Side-chain edits at the interface of a nanobody with ApaG

A lone arginine sits among several glutamates at a site formed largely by strands and loops of ApaG, the Co2+/Mg2+ efflux protein of a Flavobacteriales bacterium. This site is the target of a nanobody (VHH). Every structure below, and every gain, loss or absence of change, is estimated by computation rather than measured.

Target sequence, possibly one domain of the protein: MESLTTEGVEVTVKNNFEEELSDPTKPEFIFSYQISIKNDNNYPIQLLSRKWFVFDSKGDHYEVEGNGVIGKQPKLNPENSHKYESGTSLTSPIGRMRGYYIMENMISKEKFKVYIPEFDLIAPFVLN

Starting nanobody: EVQLVESGGGLVQAGGSLRLSCVASGITRKLLQVAWYRQPPGNERDWVATISILSFNYADSVKGRFTVSRDNAKNTLYLQMNSLEPEDTATYYCWDERRNIWGQGTLVTVSS

The predicted pose of the binder on its target:
């Protein structure tokens, strides 16, 4: 579990290797990740977009970006949290992800980046 | 090139049911994050439901009436729509989060 706070917004990430969905012979290694976003500011914010950088140890790195998360642009009042789950696939059992959200301060209308903590994607069998 | 194709739309009476399909072509790997959206005539696209790796999420307006599922062997996502109402009339789209691609849409018309 990794955590990082940017401008009063705490992002926490936990990930898992999804062995039952993976197939090393293709190859396809699937990981899920669960994200919690907490607003510790005294003003409401809205998540507008996200950008991910995905590093695959056997492949090229790639980027994923778009509006919202899981079809939503959640609004977070002070002290509220938003949780969601997503996933990615790698062509190797080892990789890494990092990224950021673009948030909006709903009072000032200023946009700002909130960083997602970097986390490793490691299939358990690699550690043996 | 990866494409998403929706099908199964049509005209149905209020209270009826319809099942939509979203088939990925040009892909040999599983769809991971896919969402259904709908666009009512003259309005913006609204989120309907999302299938992620381990969970299903629904808009409040469709909870208990709509069910999403997937068939990984066929790279197909389904949207089962029950107890349809005239306000469910829209063009329904599927969206692949990872690739940021949309299907062409399938029209659902619910008559009173």

Numbering runs sequentially along each chain, not by an antibody scheme. Residues belong to the binder unless assigned to the target, and CDR1, CDR2 and CDR3 are its recognition loops. Each step edits the running best, initially the starting nanobody, and is compared with it.

Step 1. With E97W in CDR3, the design is expected to be a much weaker binder. The glutamate lies against target R50 and forms a salt bridge with it, whereas the tryptophan variant cannot be placed reliably. Lost charge and added bulk may both contribute, and the edit is dropped.

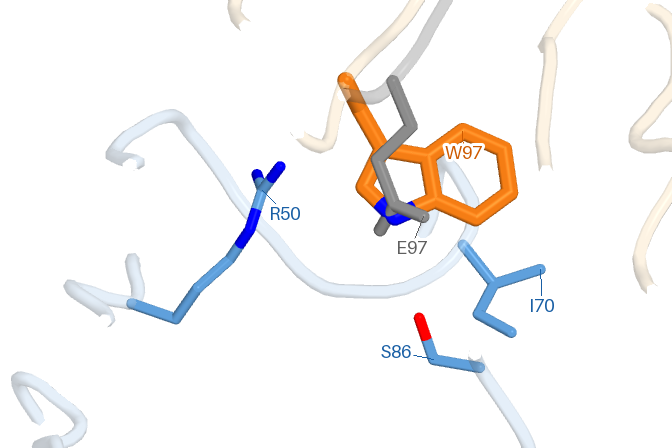
E97W near target R50, I70 and S86, with the old side chain gray, the new one orange and target residues blue. Each close-up shows one of several predicted models, with close polar atoms joined by dashes; only those that persist from model to model count as bonds in the text.

Step 2. S55G in CDR2 and N100Q in CDR3 leave predicted binding about the same. Position 55 only grazes target E85 before and after, and position 100 stays marginal near target E65, which may explain the indifference. Neither edit is kept.

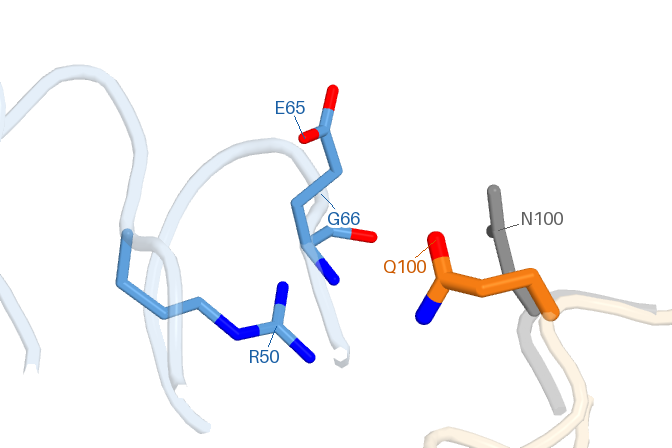
N100Q near target R50, E65 and G66.

Step 3. The CDR3 variant R98N is expected to be a stronger binder. Arginine rests on target Y62 and hydrogen-bonds to target S89, while asparagine bonds to the backbone of target G87. The shorter side chain may allow closer seating, since Q33 and T50 also gain bonds to the target backbone, although E97 loses its salt bridge. This becomes the running best.

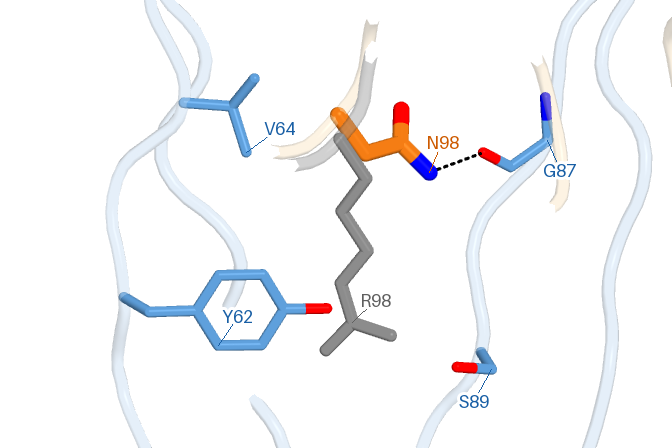
R98N near target Y62, V64, G87 and S89.

Step 4. R29G in CDR1 yields what is expected to be a weaker binder. A hydrogen bond to the backbone of target P27 gives way to a glancing contact with target E28. Glycine may also loosen the loop. The E97 salt bridge returns, but the edit is set aside.

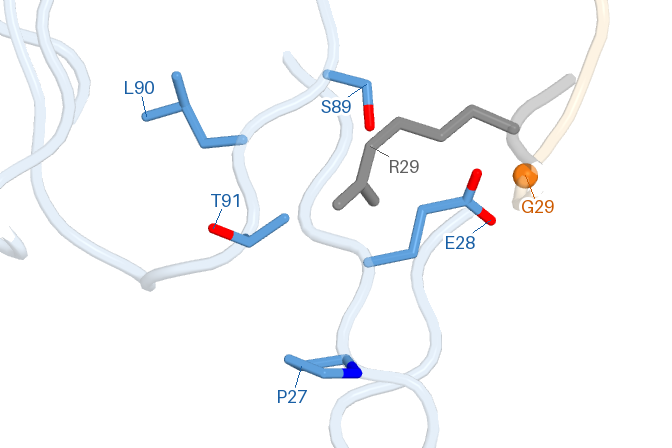
R29G near target P27, E28, S89 and T91.

Step 5. After Q33V in CDR1, the nanobody is expected to be a stronger binder. Glutamine hydrogen-bonds to target S86 and the backbone of target G87. Valine gives up those bonds but sits against target I70 and S86, and the E97 salt bridge re-forms. A compact nonpolar group plausibly suits the target isoleucine, and the edit is carried forward.

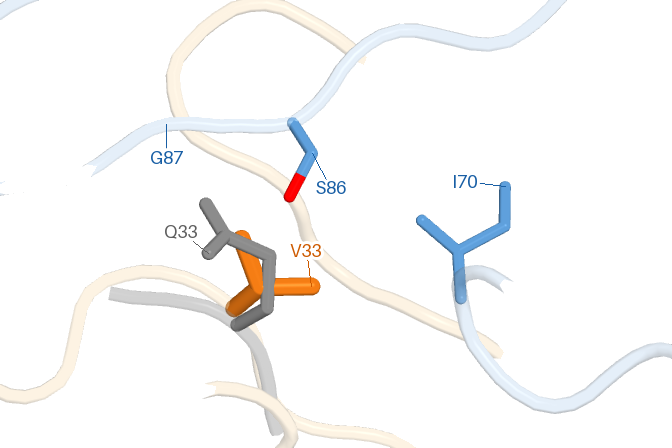
Q33V near target I70, S86 and G87.

Step 6. S52R in CDR2 is expected to make a much weaker binder. Serine hydrogen-bonds to the backbone of target E85, while arginine lies against target I70 and E85 without that bond. W47 and T50 also lose contacts, suggesting that bulk outweighs any attraction to the glutamate. Serine stays.

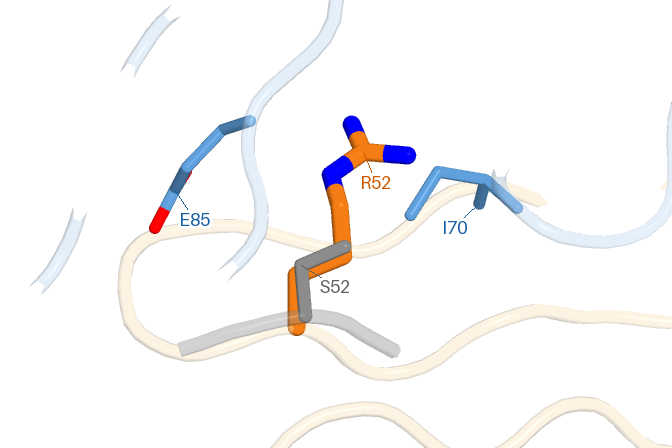
S52R near target I70 and E85.

Step 7. The E97R variant is expected to be a far weaker binder. In the running best, E97 pairs with target R50 and hydrogen-bonds to target S86 and the backbone of target I70. Arginine gives no dependable binding mode, plausibly because positive charges would meet, and is discarded.

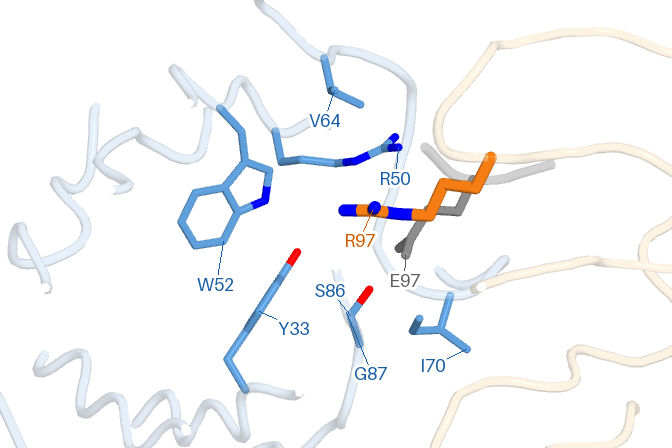
E97R near target R50, V64, I70 and S86.

Step 8. Together, K30R, V33E, S52K and W95Q are expected to give a much weaker binder. R30 preserves the salt bridge to target E28, but E33 trades packing against target I70 for hydrogen bonds. K52 loses the bond to the backbone of target E85, and Q95 lacks even the tryptophan's faint contacts. The cost cannot be apportioned, and none is kept.

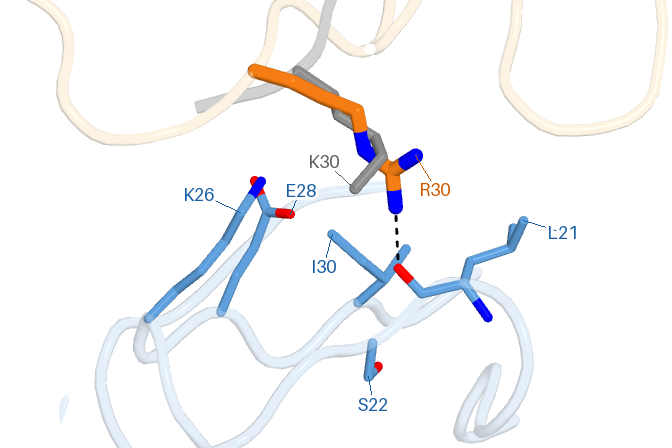
K30R near target L21, K26 and E28.

Step 9. With L32V in CDR1 and I53Y in CDR2, a weaker binder is expected. Valine retains the leucine's partners, target I30, T88 and S89. Tyrosine gains a hydrogen bond to target E18 but loses the backbone bond to target E85 and packing against target G87. The ring may displace the loop, though neither edit is isolated. Both are dropped.

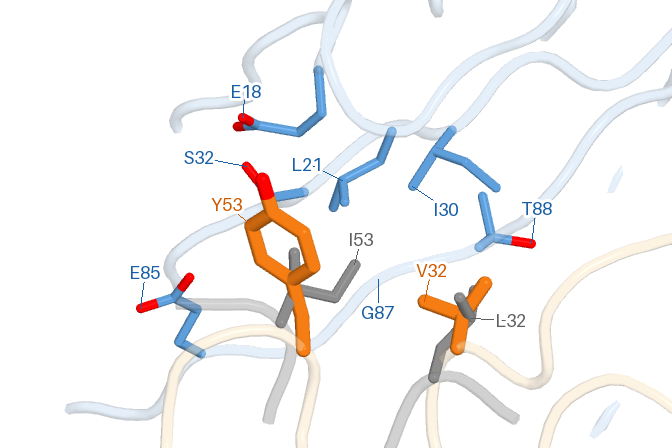
I53Y and L32V near target E18, I30, S32 and E85.

Step 10. The design carrying R29K, T50V, L54I and S55I is expected to be a much weaker binder. K29 settles against target E28, but V50 loses the hydrogen bond to the backbone of target I70, and positions 54 and 55 lose theirs to target E85. Stripping hydroxyl groups from CDR2 is a possible cause. The set is discarded.

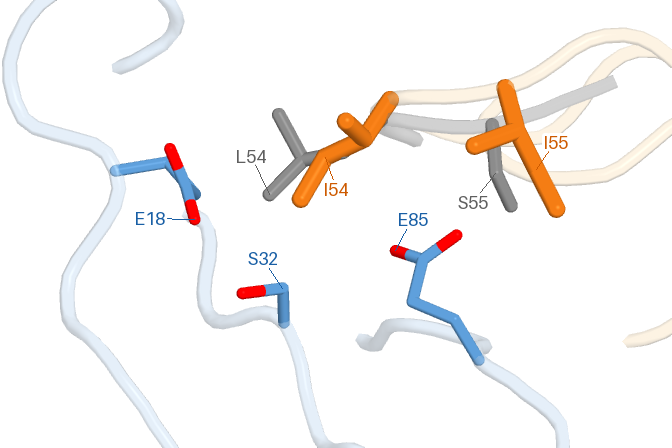
L54I and S55I near target E18, S32 and E85.

Step 11. E97D is expected to give a binder of similar strength. Aspartate no longer contacts target I70 but keeps the salt bridge to target R50 and the bond to target S86. Charge thus appears more important here than length. The running best retains glutamate.

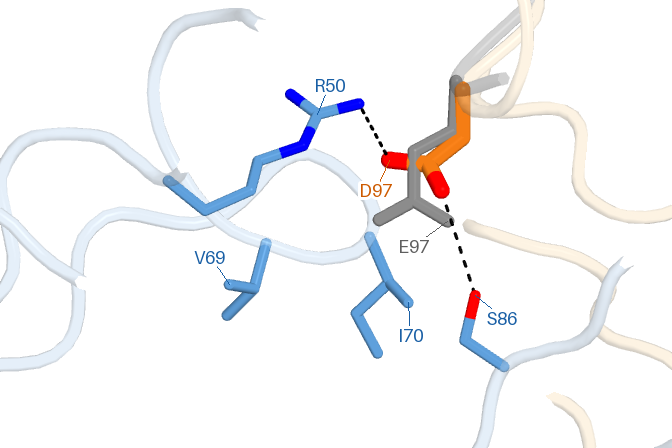
E97D near target R50, I70 and S86.

Step 12. With E97Y, the nanobody is expected to be a weaker binder. Tyrosine lies against target R50, V69 and I70 and hydrogen-bonds to the arginine, but the salt bridge and the bond to target S86 disappear. A neutral ring apparently cannot replace the carboxylate, and the edit is dropped.

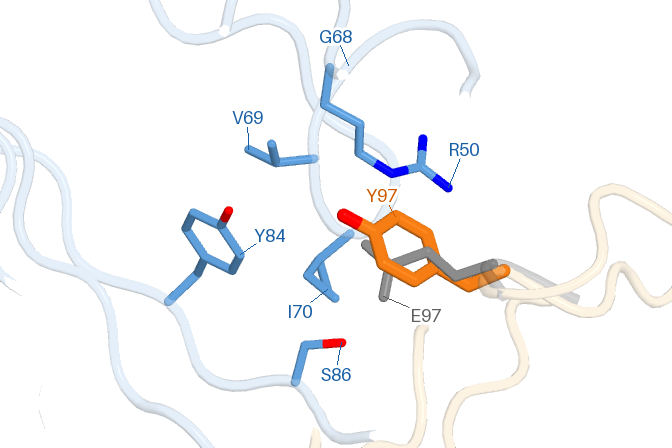
E97Y near target R50, V69, I70 and S86.

Step 13. R29D, K30N, L54P and E97I produce what is expected to be a far weaker binder. No reliable complex emerges, so contacts cannot identify the cause. The edits remove the salt-bridge partners of target E28 and R50, and proline may distort the backbone that meets target E85. None is kept.

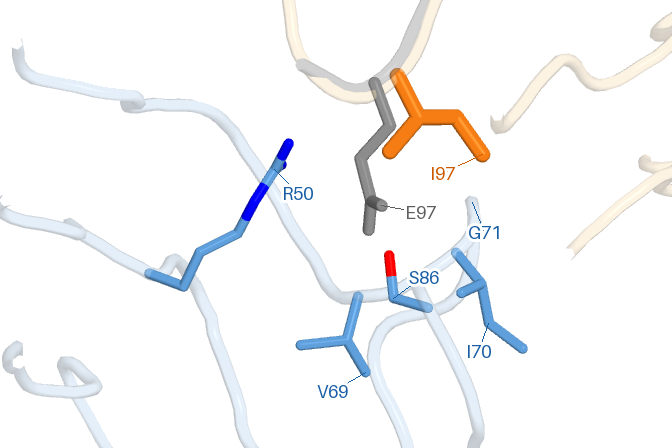
E97I near target R50, I70 and S86.

Step 14. The design with L54Y and N100Q is expected to be a stronger binder. Tyrosine keeps the backbone bond to target E85, lies against target E18 and E85, and hydrogen-bonds to the former. Glutamine keeps the bond to the backbone of target E65 and reaches target V64. Either extension may help, as neither is tested alone, and both enter the running best.

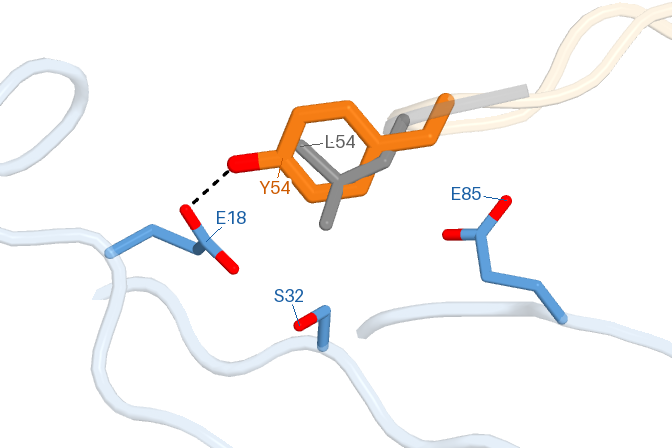
L54Y near target E18, S32 and E85.

Step 15. I53G is expected to leave a much weaker binder. Isoleucine fits against target S32 and G87 and bonds through its backbone to target E85, whereas glycine holds no lasting contact. Neighboring S52 and Y54 lose hydrogen bonds too, suggesting that isoleucine steadies CDR2. It stays in place.

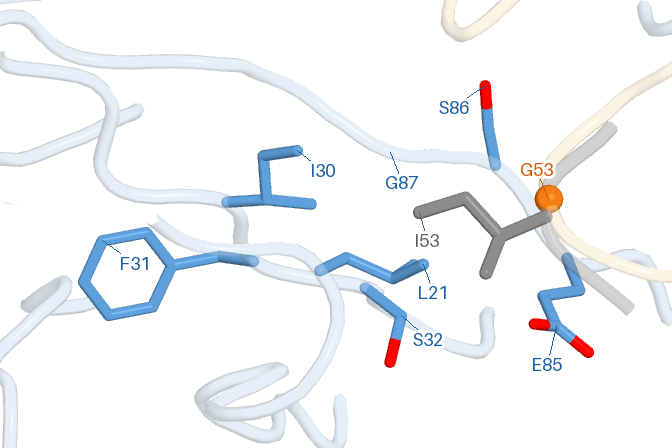
I53G near target S32, E85 and G87.

Step 16. From V34M, S55T, F56T and N57H together, a stronger binder is expected. T55 still hydrogen-bonds to target E85, though no longer through its backbone, and H57 takes over the packing against target I70. Positions 34 and 56 remain without persistent target contacts. These local contacts do not explain the gain, but R29 now engages target S89 and T91, hinting at an indirect effect. All four edits are carried forward.

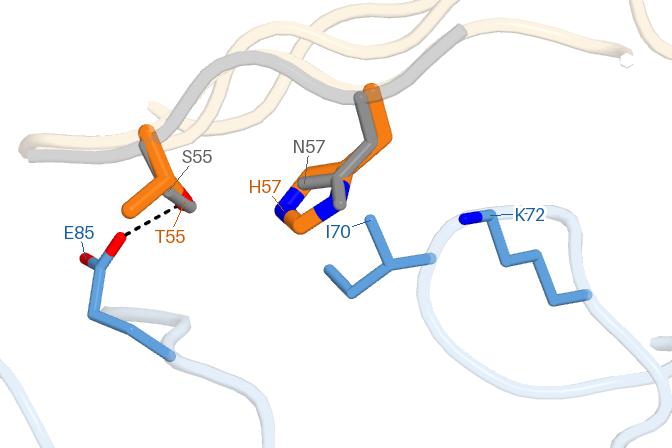
N57H and S55T near target I70, K72 and E85.

Step 17. The combination of R29E, K30Y, V33N and Q100Y is expected to be a much weaker binder. E29 loses the bonds to target S89 and places an acid beside target E28, with which Y30 cannot form a salt bridge. N33 gains hydrogen bonds, while Y100 loses its grip on target V64 and E65. Several losses may add up, and the set is dropped.

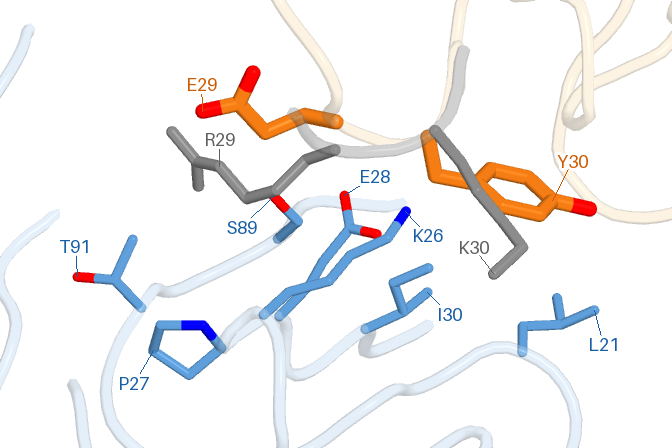
K30Y and R29E near target L21, E28, I30 and S89.

Step 18. With R29I and L32Y, the design is expected to be a far weaker binder. I29 merely brushes target K26, and Y32 leaves target T88 and S89 for target E28. K30 also loses contacts with that glutamate, suggesting that CDR1 shifts as a whole. Neither edit is kept.

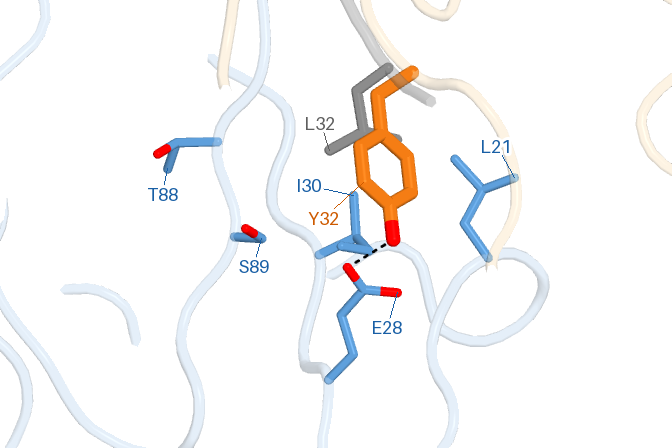
L32Y near target E28, I30, T88 and S89.

The best design overall comes from step 16 and carries Q33V, V34M, L54Y, S55T, F56T, N57H, R98N and N100Q. Its interface is predicted with confidence, and it is expected to be a much stronger binder than the starting nanobody.

Final nanobody: EVQLVESGGGLVQAGGSLRLSCVASGITRKLLVMAWYRQPPGNERDWVATISIYTTHYADSVKGRFTVSRDNAKNTLYLQMNSLEPEDTATYYCWDENRQIWGQGTLVTVSS

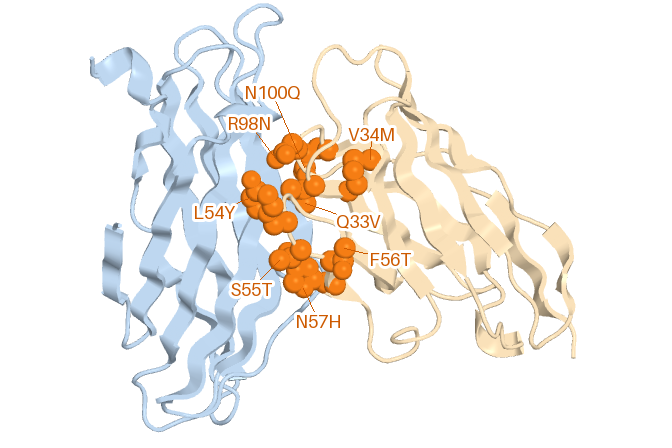
The final complex, with the target pale blue, the binder pale orange and side chains that differ from the start shown as orange spheres.

Against this target, the predictions favor an acid at binder position 97 facing target R50, with glutamate and aspartate about equal. They prefer asparagine to arginine at 98, beside the backbone of target G87, and valine to glutamine at 33, near target I70. In CDR2 they favor a small serine at 52, bonded to target E85, and isoleucine at 53, against target S32 and G87. In CDR1 they favor arginine at 29.

Grouped edits give less direct support for lysine at 30 opposite target E28, leucine at 32 against target I30, hydroxyl side chains at 50 and 55, tyrosine at 54 beside target E18, and glutamine at 100 near target V64. The predictions disfavor aromatic or positive residues at 97, long basic side chains at 52, glycine at 29 or 53, and combinations that remove the positive charges of CDR1 near target E28.